# Mutating a minibinder against Escherichia coli YfcL

The target was the uncharacterized E. coli protein YfcL: MIAEFESRILALIDGMVDHASDDELFASGYLRGHLTLAIAELESGDDHSAQAVHTTVSQSLEKAIGAGELSPRDQALVTDMWENLFQQASQQ

The starting design was a minibinder of 68 residues: SAHFQEYRSLIIKLVRLVQKLKKGEPAEEEFEKIYEEVKKLLEKPEMKSPPLENRLDWVKELFIEAIN

The site was mostly helical. The binder's first helix lay across target Leu25 and Phe26, beside the acidic Asp22, Asp23 and Asp74. Its third helix covered the target from Gly29 to Leu37, a stretch that includes Arg32, and both helices reached the target loop carrying Glu69. All structures and outcomes here were computed, with each design judged at its interface, and none was measured. Each variant was built on the best design so far, called the baseline, and compared with it.

1. In the F4R, R16W and R55N variant, predicted recognition of the target was about the same. Binder Arg4 gained a hydrogen bond to the backbone of target Gly68, and Asn55 removed a positive charge near target Arg32, but Trp16 gave up the salt bridge to target Asp22. Gains and losses may have cancelled, and the starting design remained the baseline.

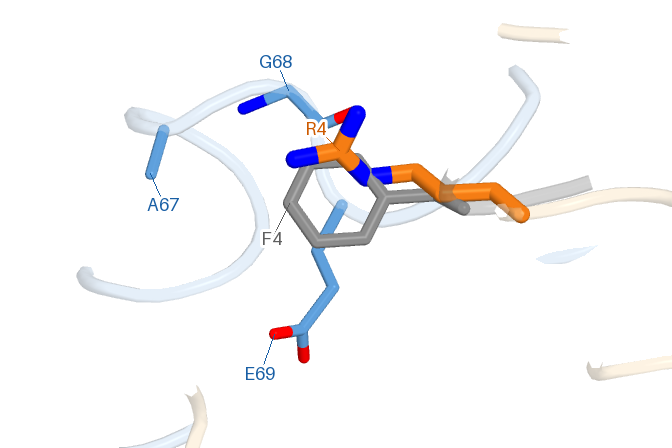
F4R is shown with the old side chain in gray, the new one in orange, and target Ala67, Gly68 and Glu69 in blue. Only one of the repeated predictions is pictured each time, with dashes for its possible hydrogen bonds; the discussion ignores those that don't recur across predictions.

2. Introducing V15I left the binder's predicted affinity about level. Isoleucine, one carbon larger, rested on target Leu25 just as valine had and found no further partner. It was not kept.

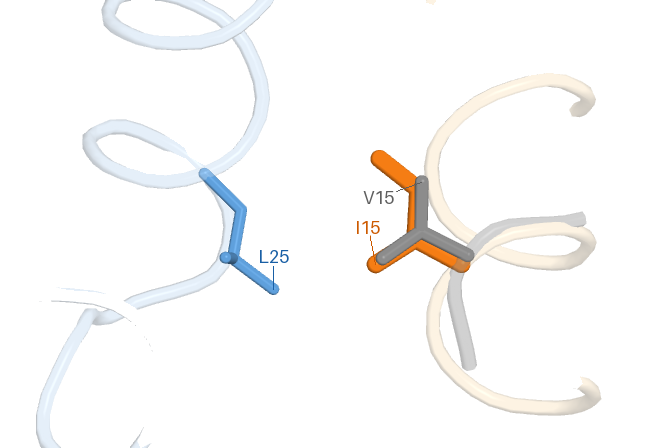
V15I is shown beside target Leu25.

3. R55V greatly strengthened predicted binding. In the third helix, arginine had lain against target Gly29 with its charge close to target Arg32. Valine kept the glycine contact, so the gain probably came from relieving repulsion while still covering the backbone that glycine leaves exposed. This became the baseline.

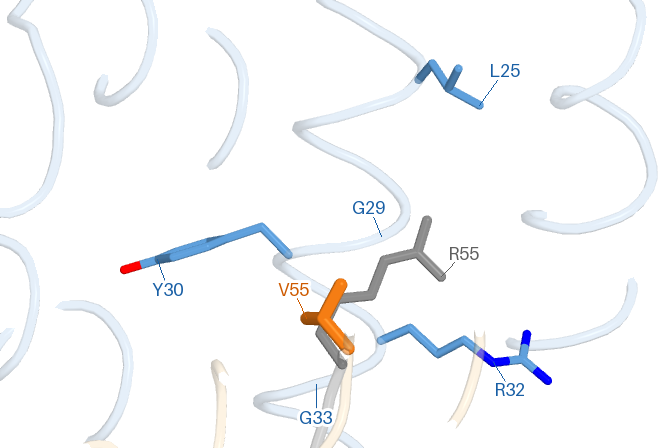
R55V is shown with target Gly29, Tyr30, Arg32 and Gly33.

4. In the P51S variant, modelled recognition was poorer. Proline, early in the third helix, had sat against target His34 and Leu37, whereas serine touched Gly33 and His34. Binder Asn54 also lost its hydrogen bond to the backbone of target Gly33. The rigid, nonpolar ring may have helped seat this end of the helix, and it stayed.

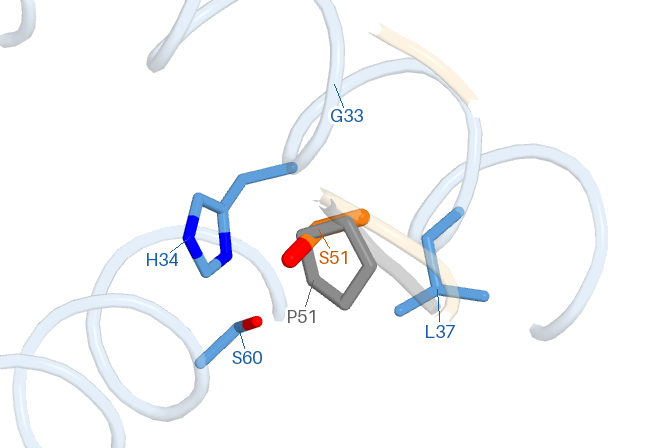
P51S is shown with target Gly33, His34 and Leu37.

5. Introducing V55M slightly lowered predicted affinity. Methionine reached beyond target Gly29 to Phe26 and Tyr30, but binder Ile11 came off target Phe26, and binder Arg16 off target Leu25. The new contacts seemed to come at the first helix's expense, and the baseline held.

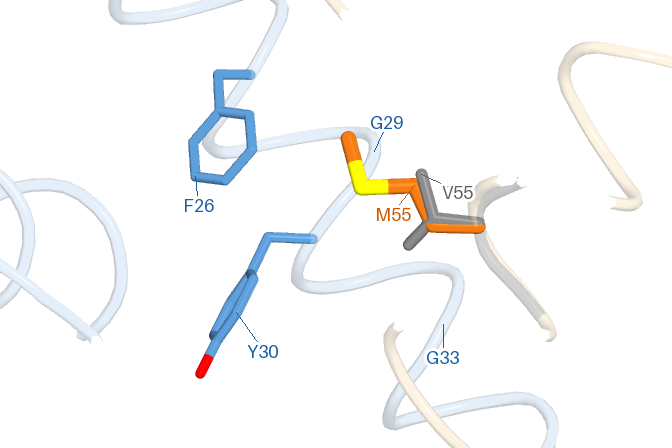
V55M is shown with target Phe26, Gly29 and Tyr30.

6. Together, I11W, N54L and W58Y slightly weakened predicted binding. Binder Trp11 spread over target Leu25, Phe26 and Gly29, while Tyr58 kept target Arg32 but lost Gly29. Binder Leu54 touched target Thr36 and Leu37 but could not replace asparagine's hydrogen bond to the Gly33 backbone. No single mutation could be blamed, and none was kept.

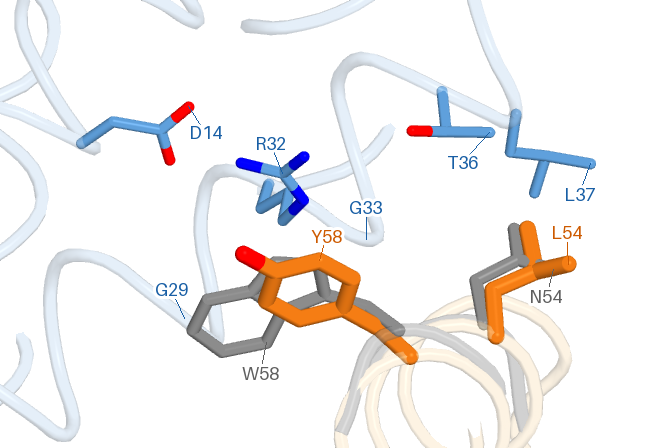
N54L and W58Y are shown with target Arg32, Gly33, Thr36 and Leu37.

7. In the R8N, V55N and W58Q variant, predicted recognition was far poorer. Binder Asn8 still touched target Phe26, but the salt bridges to Asp23 and Asp74 were gone. Binder Asn55 added a hydrogen bond to the backbone of target Gly29, and Gln58 replaced the aromatic ring against target Arg32. The lost bridges were a plausible cause, though not an isolated one, and the set was dropped.

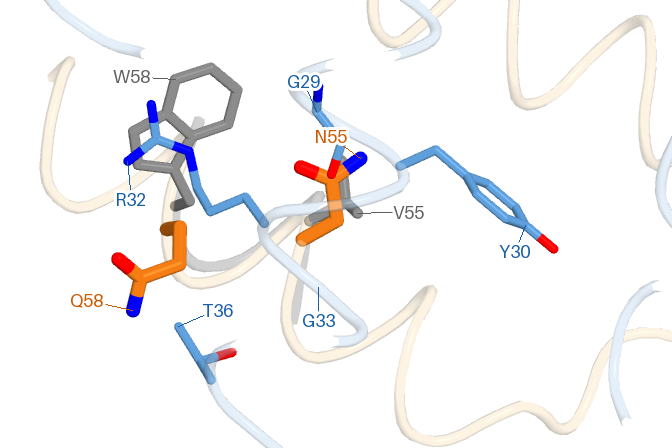
V55N and W58Q are shown with target Gly29, Arg32 and Thr36.

8. Introducing V55E slightly raised predicted affinity. Glutamate kept the contact with target Gly29 and added a hydrogen bond to the backbone of Tyr30. Its negative charge may also have suited the neighbourhood of target Arg32, although no salt bridge appeared. Glu55 was carried forward.

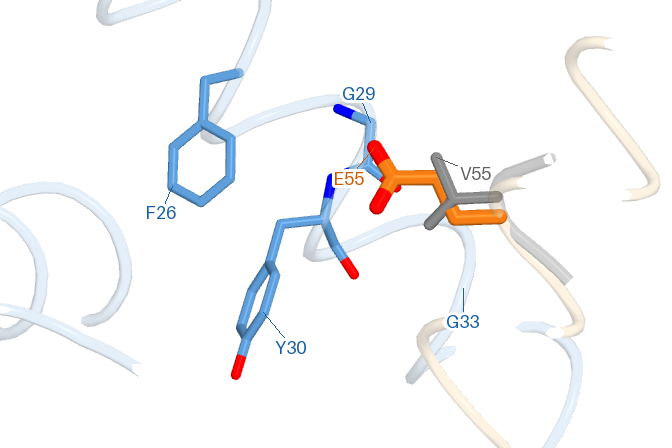
V55E is shown with target Phe26, Gly29, Tyr30 and Gly33.

9. V15F, P50K and W58Y together slightly strengthened modelled binding. Binder Phe15 extended from target Leu25 to Gly29, Lys50 settled against target Leu37, which proline had only grazed, and Tyr58 took tryptophan's place on target Arg32. Fuller packing may have helped, though the credit could not be divided. All three entered the baseline.

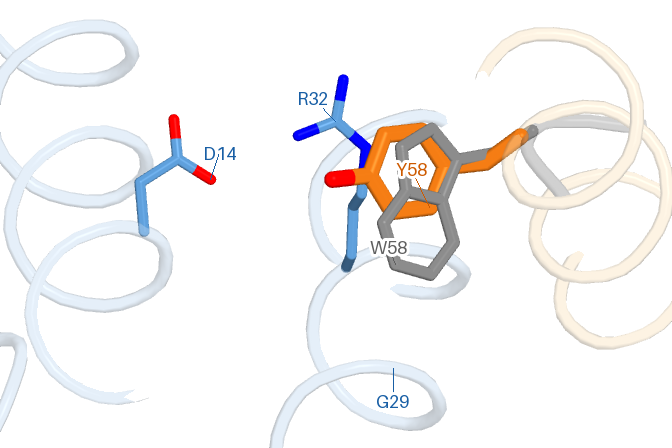
W58Y is shown with target Asp14, Gly29 and Arg32.

10. In the R8I variant, computed recognition was far poorer. From the first helix, arginine had bridged target Asp23 and Asp74 while lying against Phe26. Isoleucine cannot pair with either acid, which suggested that an anchor had been lost, but the resulting pose was too uncertain for its contacts to be read. Arg8 stayed.

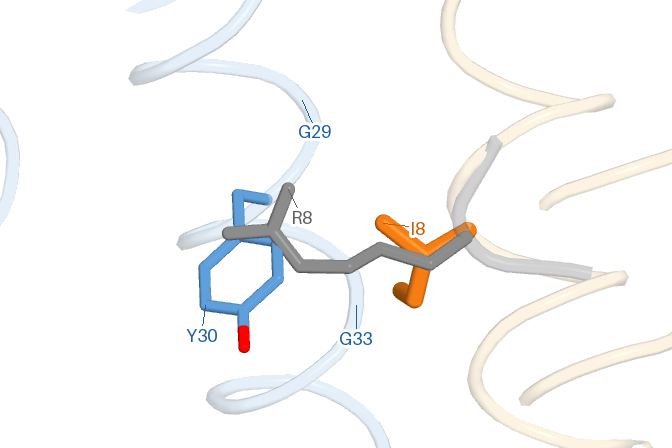
R8I is shown with the old binder laid onto the new pose, near target Gly29, Tyr30 and Gly33.

11. Introducing K50E, L52V and Y58W kept predicted affinity about the same. Binder Glu50 still touched target Leu37, and Trp58 reached past target Arg32 to Asp14, Val17 and Gly29. The shorter Val52, however, only brushed target Tyr30, and binder Phe4 lost much of its packing. These shifts may have balanced, and the baseline stood.

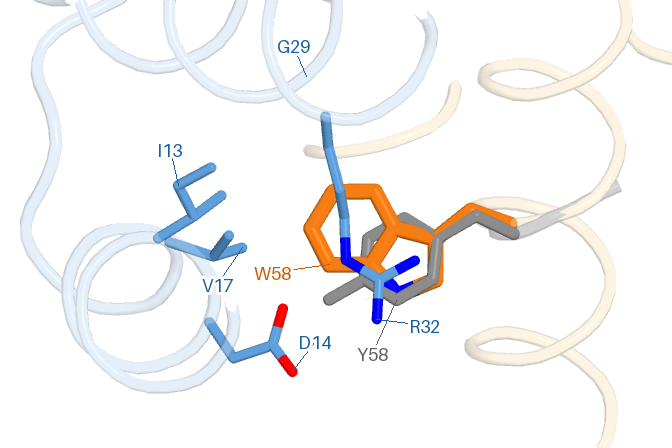
Y58W is shown with target Asp14, Val17, Gly29 and Arg32.

12. P51L greatly weakened predicted binding. Leucine touched target His34 and Leu37 as proline had, so its own contacts did not explain the drop. Nearby, binder Lys50 left target Leu37, and binder Asn54 lost its bond to target Gly33, hinting that proline's shape positioned its neighbours. The mutation was discarded.

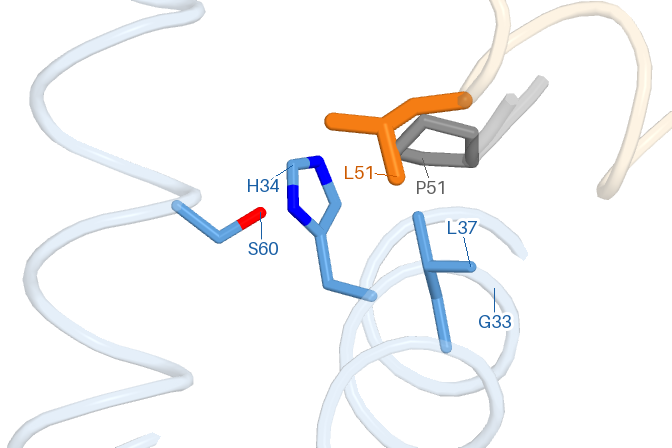
P51L is shown with target His34, Leu37 and Ser60.

13. In the Q5E, K20A and E53K variant, predicted recognition was essentially intact. Binder Glu5 brought a like charge near target Asp74, at the rim of the interface, while positions 20 and 53 had no lasting contact with the target before or after. The baseline did not change.

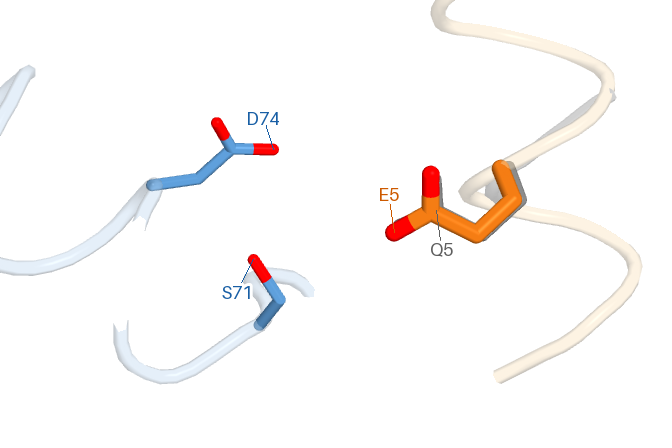
Q5E is shown with target Ser71 and Asp74.

14. Introducing F4Y, E37K and M47L lowered predicted affinity. Binder Tyr4 gained a hydrogen bond to target Asp74 but lost phenylalanine's contact with target Tyr30. Binder positions 37, in the second helix, and 47, in a loop, made no consistent target contact. That pointed to position 4 without isolating it, and none of the three was kept.

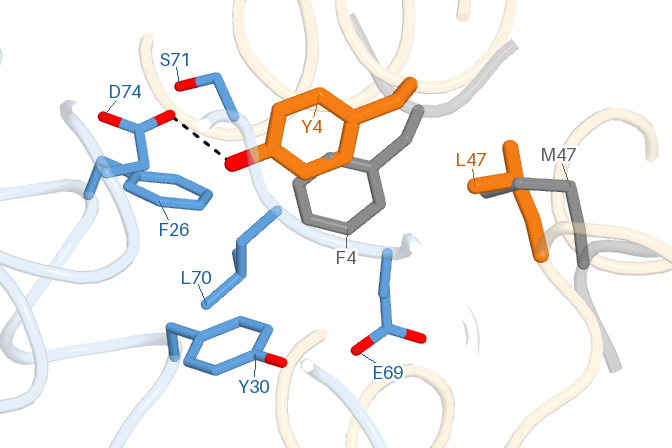
F4Y and M47L are shown with target Phe26, Tyr30, Glu69 and Asp74.

15. F4R alone left predicted binding about unchanged. Phenylalanine had nestled among target Phe26, Tyr30, Glu69 and Leu70, whereas arginine lay along Gly68 and Glu69 and hydrogen-bonded to the Gly68 backbone. This hold on the loop apparently made up for the lost packing, but Phe4 remained.

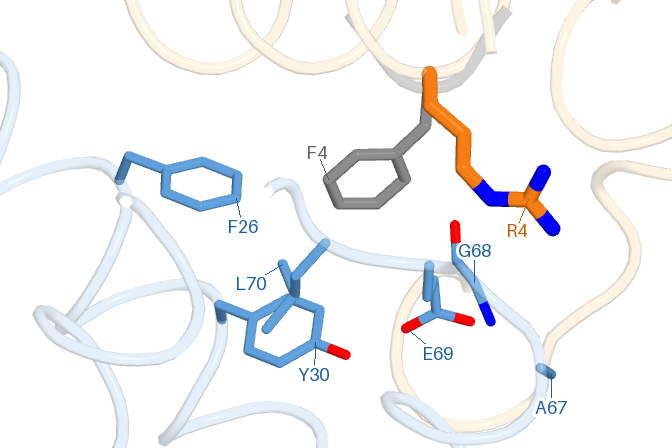
F4R is shown with target Phe26, Tyr30, Gly68 and Glu69.

16. In the variant with F4Y alone, predicted recognition was poorer. Tyrosine again lost target Tyr30, this time with no bond to Asp74. Arginine had left Tyr30 without a net penalty, so that loss was not explanation enough. Perhaps the hydroxyl fitted badly while the ring stayed against target Phe26 and Leu70. The baseline held.

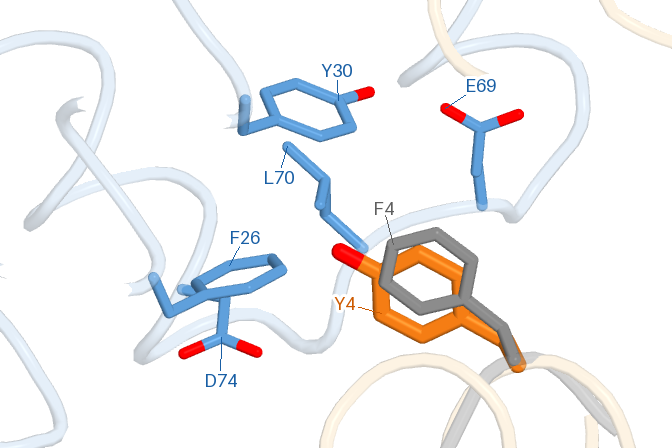
F4Y is shown with target Phe26, Tyr30, Leu70 and Asp74.

17. Introducing P51N lowered modelled affinity. Asparagine formed hydrogen bonds to target His34 and Glu69 but left Leu37, and binder Phe4 slipped off target Phe26, Tyr30 and Leu70. The polar bonds seemed a poor exchange for proline's compact ring, which was retained.

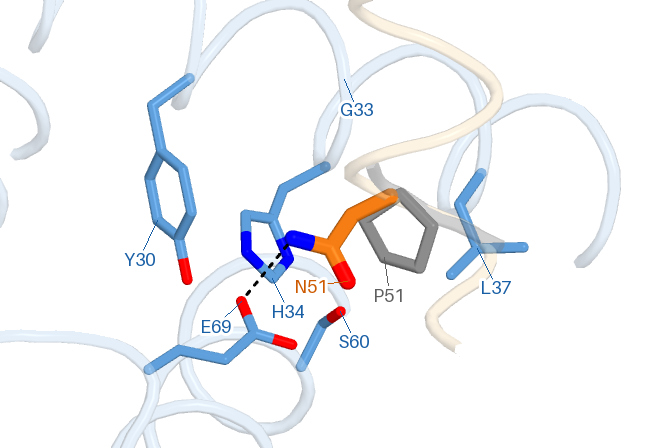
P51N is shown with target His34, Leu37 and Glu69.

18. I12F weakened predicted binding. Isoleucine, in the first helix, had touched target Asp22 and Phe26; phenylalanine kept Asp22 but traded Phe26 for Leu25. Binder Arg8 also lost its salt bridge to target Asp23, and binder Phe4 came off target Phe26. The larger ring probably disturbed this cluster, and it was not adopted.

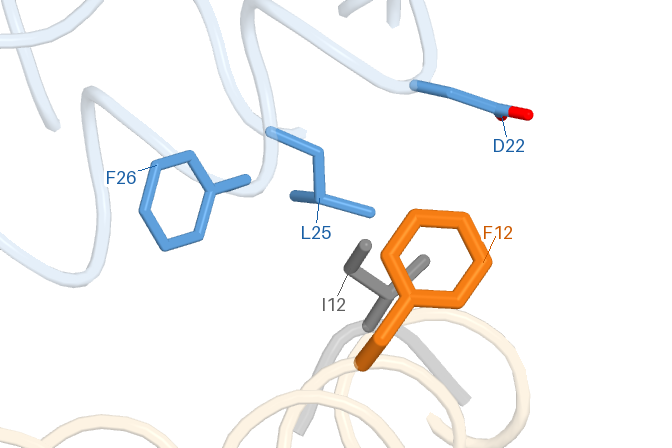
I12F is shown with target Asp22, Leu25 and Phe26.

The best design overall was variant 9, which differed from the start by V15F, P50K, R55E and W58Y and was predicted to bind far better, with a confidently modelled interface: SAHFQEYRSLIIKLFRLVQKLKKGEPAEEEFEKIYEEVKKLLEKPEMKSKPLENELDYVKELFIEAIN

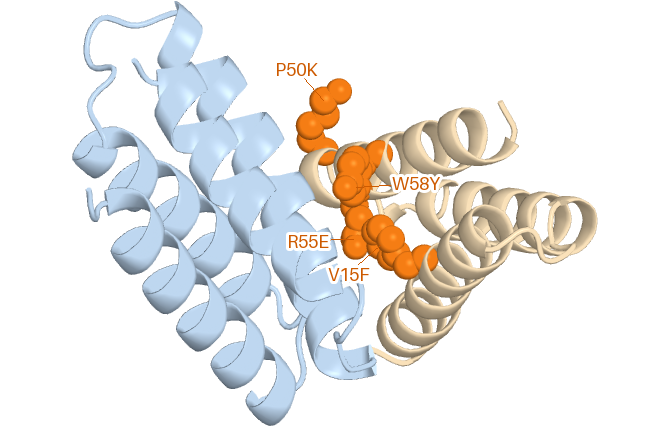
The whole final complex is shown with the target in pale blue, the binder in pale orange, and the side chains that differ from the start as orange spheres.

So what did this target want? On the binder's first helix, the predictions favored Arg8 between target Asp23 and Asp74, with Ile12 beside it on target Phe26. Position 4 accepted phenylalanine for packing or arginine for the loop backbone. Binder Phe15 covered target Leu25 and Gly29, and binder Arg16 paired with target Asp22, though neither contribution was isolated.

On the third helix, the predictions favored proline at 51, against target His34 and Leu37, and valine or, slightly better, glutamate at 55, over target Gly29. Binder Leu52 on target Tyr30, Asn54 on target Gly33 and an aromatic residue at 58 on target Arg32 completed that face, but were varied only in combination. The predictions argued against a positive charge at 55, loss of Arg8, replacement of Pro51, tyrosine at 4 and phenylalanine at 12.